# Reshaping a nanobody's interface with a Cobetia protein

The target is an HTH araC/xylS-type domain-containing protein from Cobetia.

Target sequence: MISECLAARPAQTDAGERHPPRETADWKETLEDWIHNGEVAYQSQAEIAARLGMSVRQLQRRYRDAYGQTMTQDLRRRQLVRAAHLLQDRNVTVEAAAEMAGYRSAANFATAFRRQFGVPPSQRPVIDNSAV

Starting nanobody, numbered sequentially rather than by an antibody scheme: EVQLVESGGGLVQAGESLRLSCAASGSISNINFWGWYRQPPGKQREGVAAIFSNGGTHYAESVKGRFAISKANAKNTVYLQMNSLRPEDTAVYYCKVLRGFDFYWGQGTQVTVSS

The predicted pose of the binder on its target:
């Protein structure tokens, strides 16, 4: 869950980087695909790191270095942007958008959405597509 | 990839019923949304009905009380029961699913309702 799985959880691991086949770009491209496909919406950072062949600490460090913010903050921001885009479809209810963004509570989703966009999700704001 | 195959369309008379099916295959884990859309002749595609992972549903106002969406999870199939059909329900009907944040569309099935 984006909000609950990505909540700041200290991860214990000291596993070094194994054999990255190249520079750091391979993990980033893989992770971007997983985020886009929704494969990480319900996974802990520990599970994601294990799938990438690195420790949680390594993943968090590399993420901050590459994106300029914590993985938790950035994934939450991205999921809210994607949820706002999904809400342009009339068949997508606010409750469904919350679930698809990884929230178990529509109320928590609405709070986070309002904090990020300044309006509640029920207003279905049109946001800039470049924010993704 | 998700592959969607709609079936059940056809020609019927006003007042009759049809049941559409949409079978999903391929990489079908993490599908959280199933929806039916339709494109009437010369018009833009519009939402008709949706069902979510929690079993909740949503219907366009024009079809409430006449159409019912349901899902058979074991078959990865979503259905649209269309009752009391009217000529204005004539359209190509499309199934749409959401996997992650990507929508996947079927190729459509024609429904024609004669007066």

All structures and outcomes here are computed, and none is confirmed by experiment.

## CDR3 and CDR2

What glutamate in place of the binder's Gly100 produces is far weaker predicted binding than in the starting design, the initial reference. Glycine shares a backbone hydrogen bond with target Asn37, whereas the variant cannot be placed reliably on the target. This part of CDR3 may need glycine's small size or flexibility.

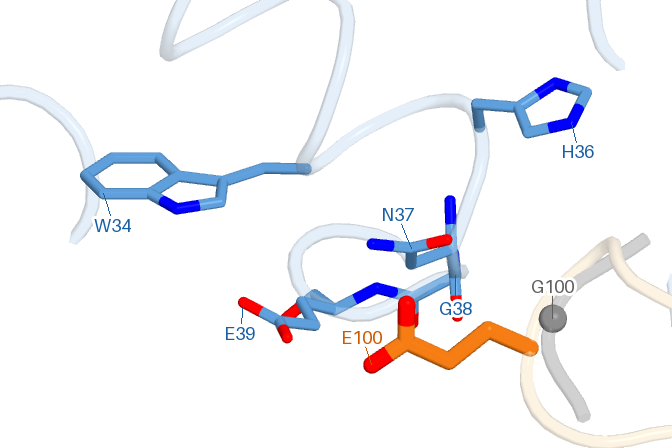
Glutamate in place of Gly100, overlaid on the reference pose near target Asn37 and Glu39, with the old residue gray, the new orange and the target blue. Each close-up shows one of several predicted models, with close polar atoms joined by dashes; the discussion ignores those that don't recur across predictions.

Alanine in place of His58, threonine in place of Gly100 and leucine in place of Phe103 probably leave the binder far weaker, by the prediction. In the reference, these positions meet target Arg90, Asn37 and Leu86, respectively. No dependable complex emerges, and no single mutation can be blamed.

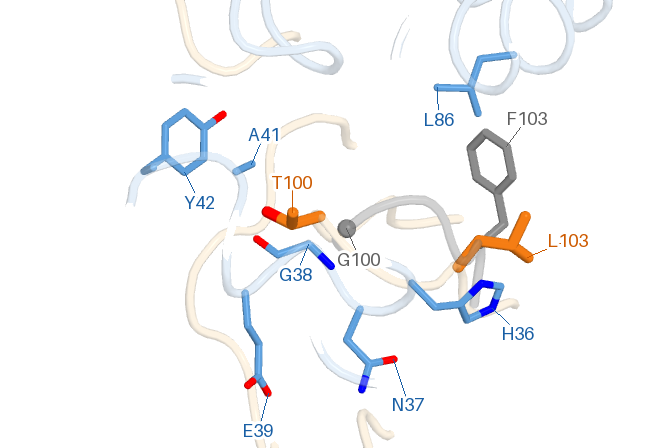
Threonine in place of Gly100 and leucine in place of Phe103, overlaid on the reference pose near target Asn37 and Leu86.

If the binder takes threonine in place of Phe52, leucine in place of Gly100 and threonine in place of Asp102, predicted binding drops sharply. The original residues touch target Ala96, Asn37 and His36, respectively; the new contacts are uncertain. Losing Gly100 is again a plausible cause.

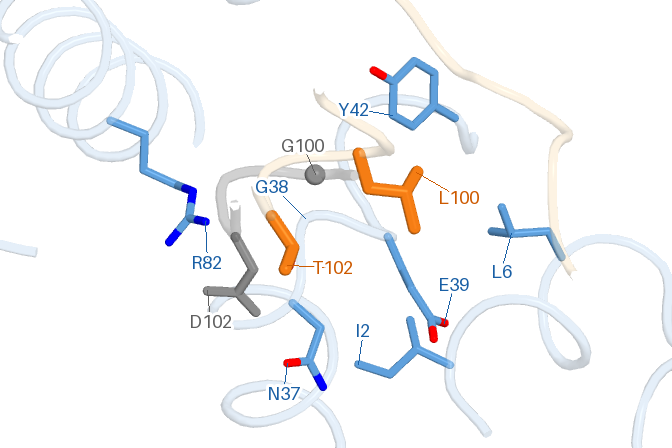
Leucine in place of Gly100 and threonine in place of Asp102, near target Asn37 and Arg82.

The computed effect of aspartate in place of Asn54, alanine in place of Leu98 and tyrosine in place of Arg99 is strongly unfavorable. No trustworthy pose explains it, though alanine may forfeit leucine's packing against target Leu86, and aspartate may repel target Glu99.

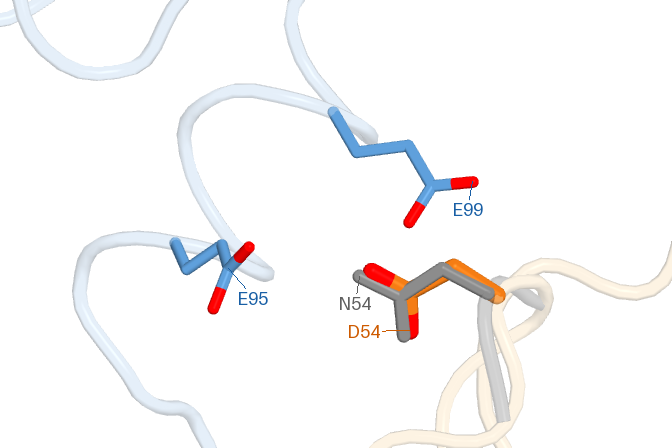
Aspartate in place of Asn54, overlaid on the reference pose near target Glu95 and Glu99.

Against the reference, valine in place of Phe33, histidine in place of Phe52 and arginine in place of Asp102 are predicted to leave binding about unchanged. As the binder shifts, position 33 loses its packing against target Asn91 and Val92, His52 gains a hydrogen bond to target Glu99, and position 102 trades target His36 for Asn37. Gains and losses may cancel, and the starting design remains the reference.

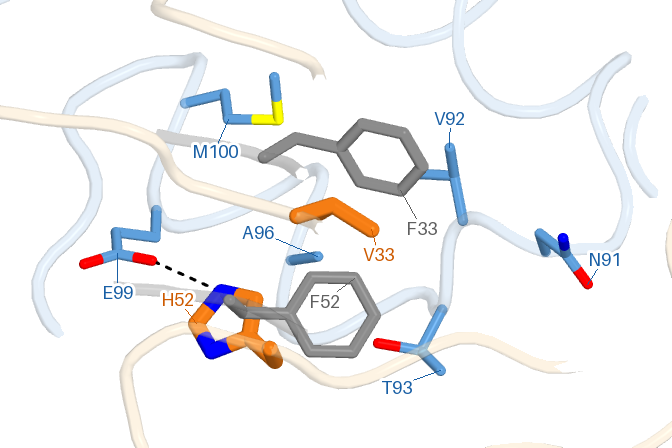
Histidine in place of Phe52 and valine in place of Phe33, near target Val92, Ala96 and Glu99.

## Around the target's Asp89 and Asn91

Serine in place of His58 produces weaker predicted binding. Histidine hydrogen-bonds to the backbone of target Arg90 and rests against Asn91 and Thr93. Serine only grazes Asn91, apparently too short to span the gap.

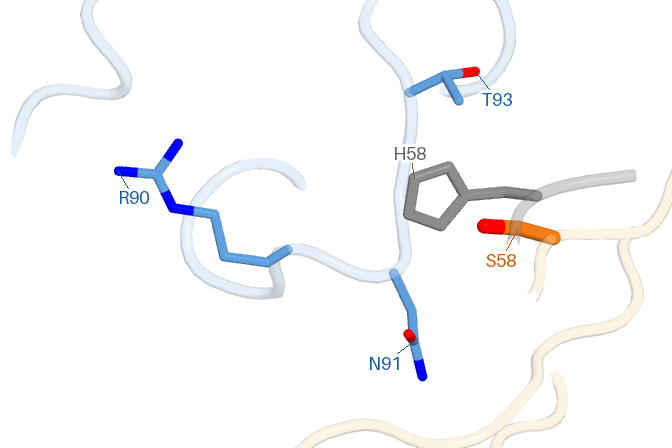
Serine in place of His58, beside target Arg90, Asn91 and Thr93.

Tyrosine in place of Leu98 is expected to leave the binder holding the target more tightly, and this variant becomes the reference. Tyrosine keeps leucine's contact with target Leu86, extends to Val92 and Met100, and hydrogen-bonds to Asp89. A ring tipped with a hydroxyl seems well suited to a hydrophobic patch bordered by a carboxylate.

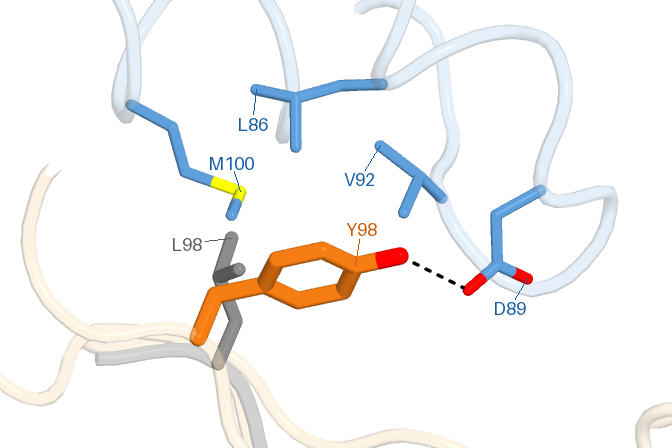
Tyrosine in place of Leu98, among target Leu86, Asp89, Val92 and Met100.

## The target's Asn37 region and Ala96 helix

If tyrosine is put in place of Arg99, predicted binding falls steeply. The ring lies against target Asn37, which arginine only brushes, but the binder shifts, and its framework residues Trp36 and Ala49 lose their backbone hydrogen bonds to target Asn91. The local gain appears to cost more elsewhere.

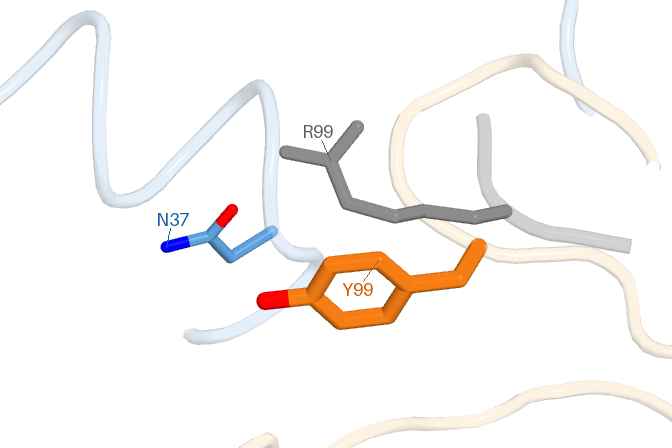
Tyrosine in place of Arg99 beside target Asn37, with the reference binder overlaid on the new pose.

The predicted effect of leucine in place of Phe52 is favorable, and the mutation joins the reference. Phenylalanine touches target Thr93 and Ala96; leucine settles along Ala96, Glu99 and Met100. The branched side chain may fit this helix better, and the accompanying shift lets binder Asn32 hydrogen-bond to target Tyr42.

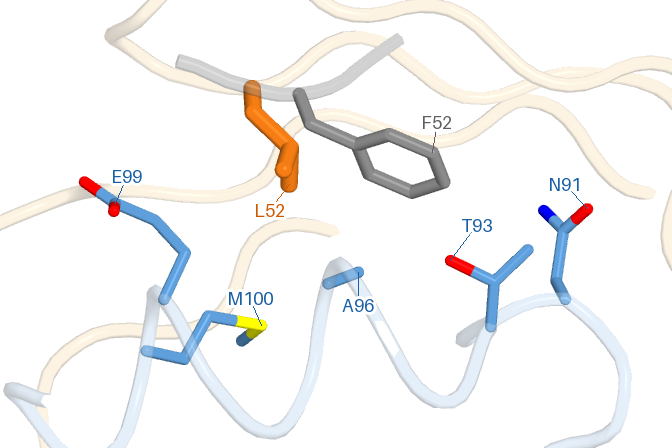
Leucine in place of Phe52, near target Thr93, Ala96, Glu99 and Met100.

## CDR1 and CDR3

Against this reference, glycine in place of Asn30, phenylalanine in place of Asn32 and leucine in place of Tyr98 are predicted to make a poorer binder. Gly30 gains a backbone hydrogen bond with target Asn37, while Phe32 exchanges the bond to target Tyr42 for broader packing. Leu98 retains only target Leu86. Undoing the earlier tyrosine gain likely contributes, although the mutations are not separated here.

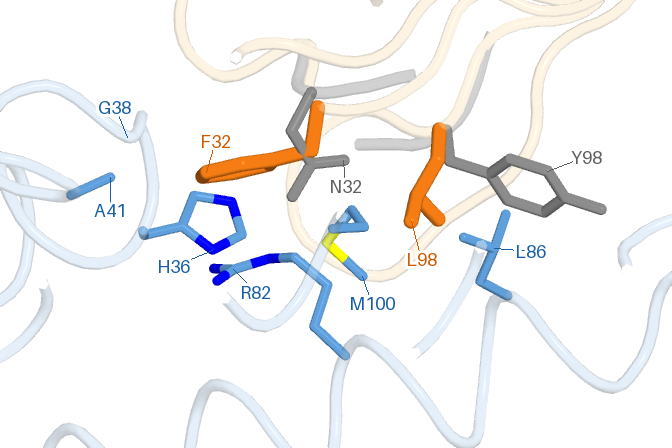
Phenylalanine in place of Asn32 and leucine in place of Tyr98 near target Arg82, Leu86 and Met100, with the reference binder overlaid on the new pose.

What lysine in place of Arg99 produces is essentially unaltered predicted binding, so arginine stays. Arginine now leans on target Asn37, whereas lysine just skims His36 and Asn37. That packing seems to matter little when the replacement is also flexible and positively charged.

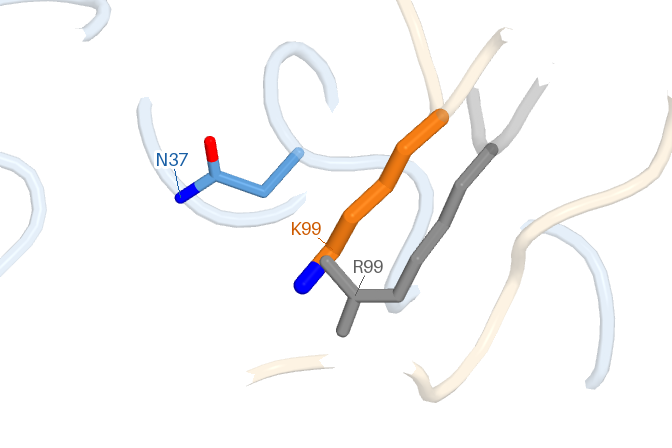
Lysine in place of Arg99, beside target Asn37.

Tyrosine in place of Phe33 is expected to leave binding about as tight as before, and the reference stands. The ring moves from target Asn91, Val92 and Met100 to Leu86. In the shifted pose, binder Gln44 gains a hydrogen bond to target Arg90, perhaps offsetting those lost by binder Asn32 and Trp36.

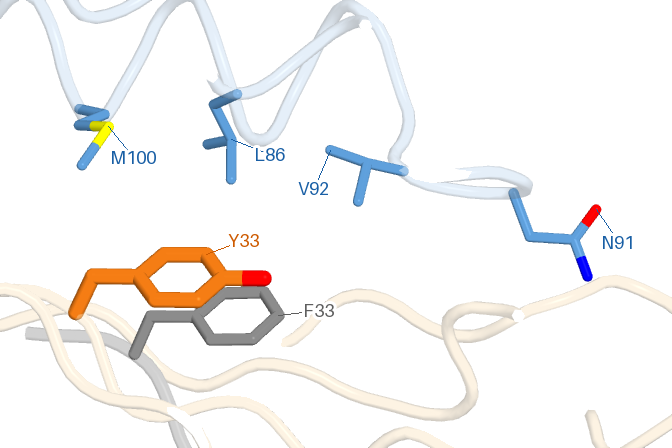
Tyrosine in place of Phe33, near target Leu86, Asn91, Val92 and Met100.

If the binder carries tryptophan in place of Phe33, glycine in place of Tyr98 and glutamate in place of Arg99, modelled binding goes far down. Tryptophan keeps phenylalanine's partners, but Glu99 loses touch with the target and the pose changes. Glycine gives up tyrosine's packing and its hydrogen bond to target Asp89, plausibly a large part of the loss.

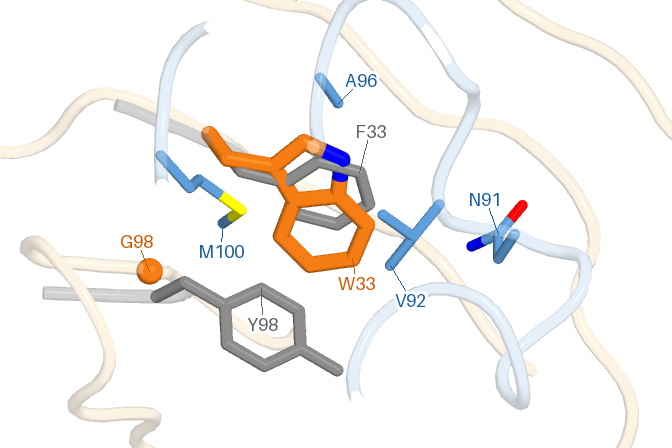
Tryptophan in place of Phe33 and glycine in place of Tyr98 near target Asn91, Val92 and Met100, with the reference binder overlaid on the new pose.

The computed effect of leucine in place of Phe101 is unfavorable. Phenylalanine nestles among target Ile35, His36, Arg82 and Val132, with a backbone hydrogen bond to His36. Leucine keeps only the Arg82 contact, and binder Gly100 loses its backbone bond to that arginine. The broad ring may hold this stretch of CDR3 in position.

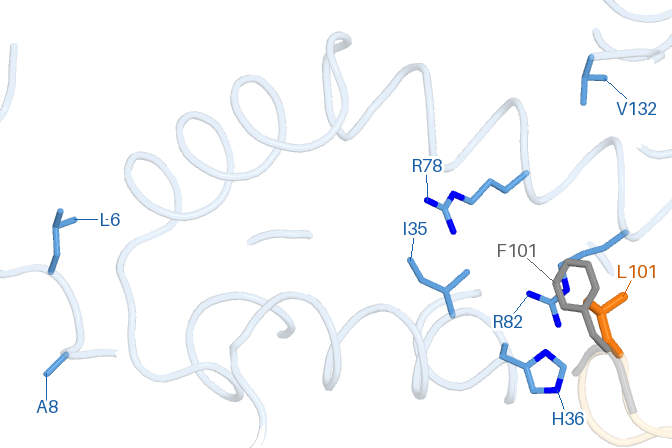
Leucine in place of Phe101, near target Ile35, His36, Arg82 and Val132.

## Around the target's Arg82 and Glu99

Against the reference, aspartate in place of Asn32, tyrosine in place of Phe33 and arginine in place of Gly56 are predicted to make a better binder, and all three are carried forward. Asp32 swaps the hydrogen bond to target Tyr42 for a salt bridge with Arg82. Tyr33 hydrogen-bonds to target Asn91 while still covering Val92 and Met100. Arg56 forms a salt bridge with target Glu99 where glycine has no lasting contact, and binder Asn54 also bonds to that glutamate. Charge pairing is a likely explanation, since Tyr33 alone makes little difference, but the gain belongs to the combination.

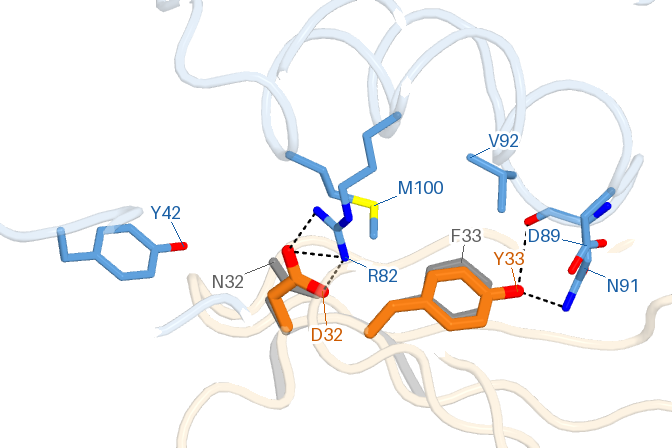
Tyrosine in place of Phe33 and aspartate in place of Asn32, near target Tyr42, Arg82 and Asn91.

Tyrosine in place of Arg56 produces much the same predicted binding, so the reference keeps arginine. The salt bridge with target Glu99 gives way to a hydrogen bond to Thr93 and packing against Glu95 and Ala96. Other contacts can apparently stand in for this charge pair.

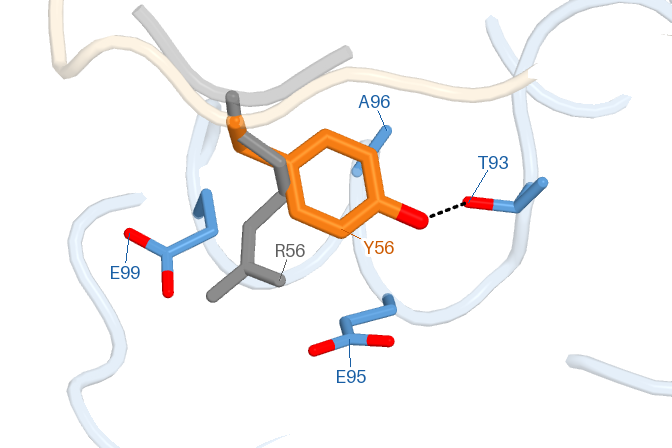
Tyrosine in place of Arg56, near target Thr93, Glu95, Ala96 and Glu99.

Proline in place of Gly100 is expected to leave the binder holding the target far less tightly. The backbone hydrogen bond to target Arg82 survives, but binder Asn30 parts from target Gly38 and Glu39, and binder Trp36 loses its bond to target Asn91. Proline's ring may crowd or constrain the loop, in keeping with the other replacements of this glycine.

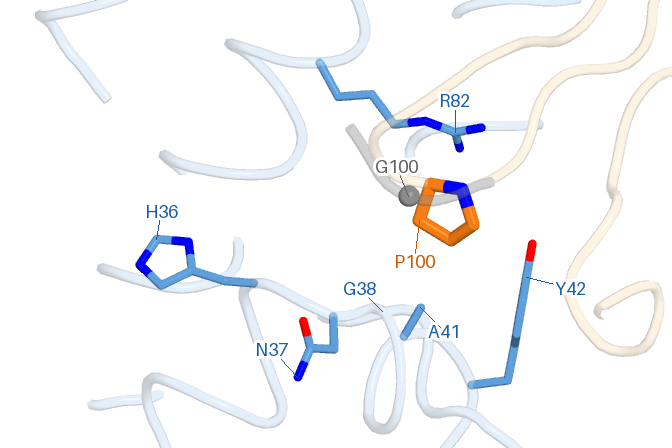
Proline in place of Gly100, near target His36, Asn37 and Arg82.

## The whole interface

The best design carries Asp32, Tyr33, Leu52, Arg56 and Tyr98. It is predicted to bind far better than the starting nanobody, and its interface is modelled with confidence.

Final sequence: EVQLVESGGGLVQAGESLRLSCAASGSISNIDYWGWYRQPPGKQREGVAAILSNGRTHYAESVKGRFAISKANAKNTVYLQMNSLRPEDTAVYYCKVYRGFDFYWGQGTQVTVSS

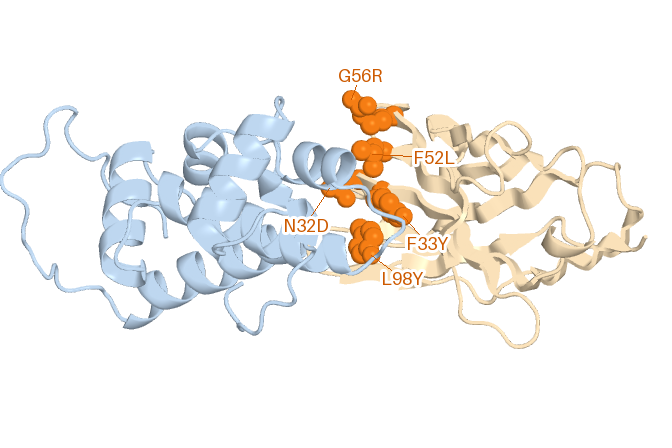
The final complex, with the target pale blue, the binder pale orange and the side chains that differ from the start as orange spheres.

The predictions favor a binder that covers the target's hydrophobic Leu86, Val92, Ala96 and Met100 while satisfying the polar groups around them. On the binder, that means tyrosine at 98 to combine packing with a hydrogen bond, leucine over phenylalanine at 52, an aromatic ring at 101 and histidine's reach at 58. They also favor, as a set, aspartate at 32 facing target Arg82, tyrosine at 33 facing target Asn91 and arginine at 56 facing target Glu99, though tyrosine serves about as well at 56.

They disfavor replacing the binder's Gly100, shrinking its side chains at 58, 98 or 101, and putting tyrosine at 99, where arginine or lysine fits. Several poorer variants also lose framework hydrogen bonds to target Asn91, so each new contact is best weighed against what it displaces.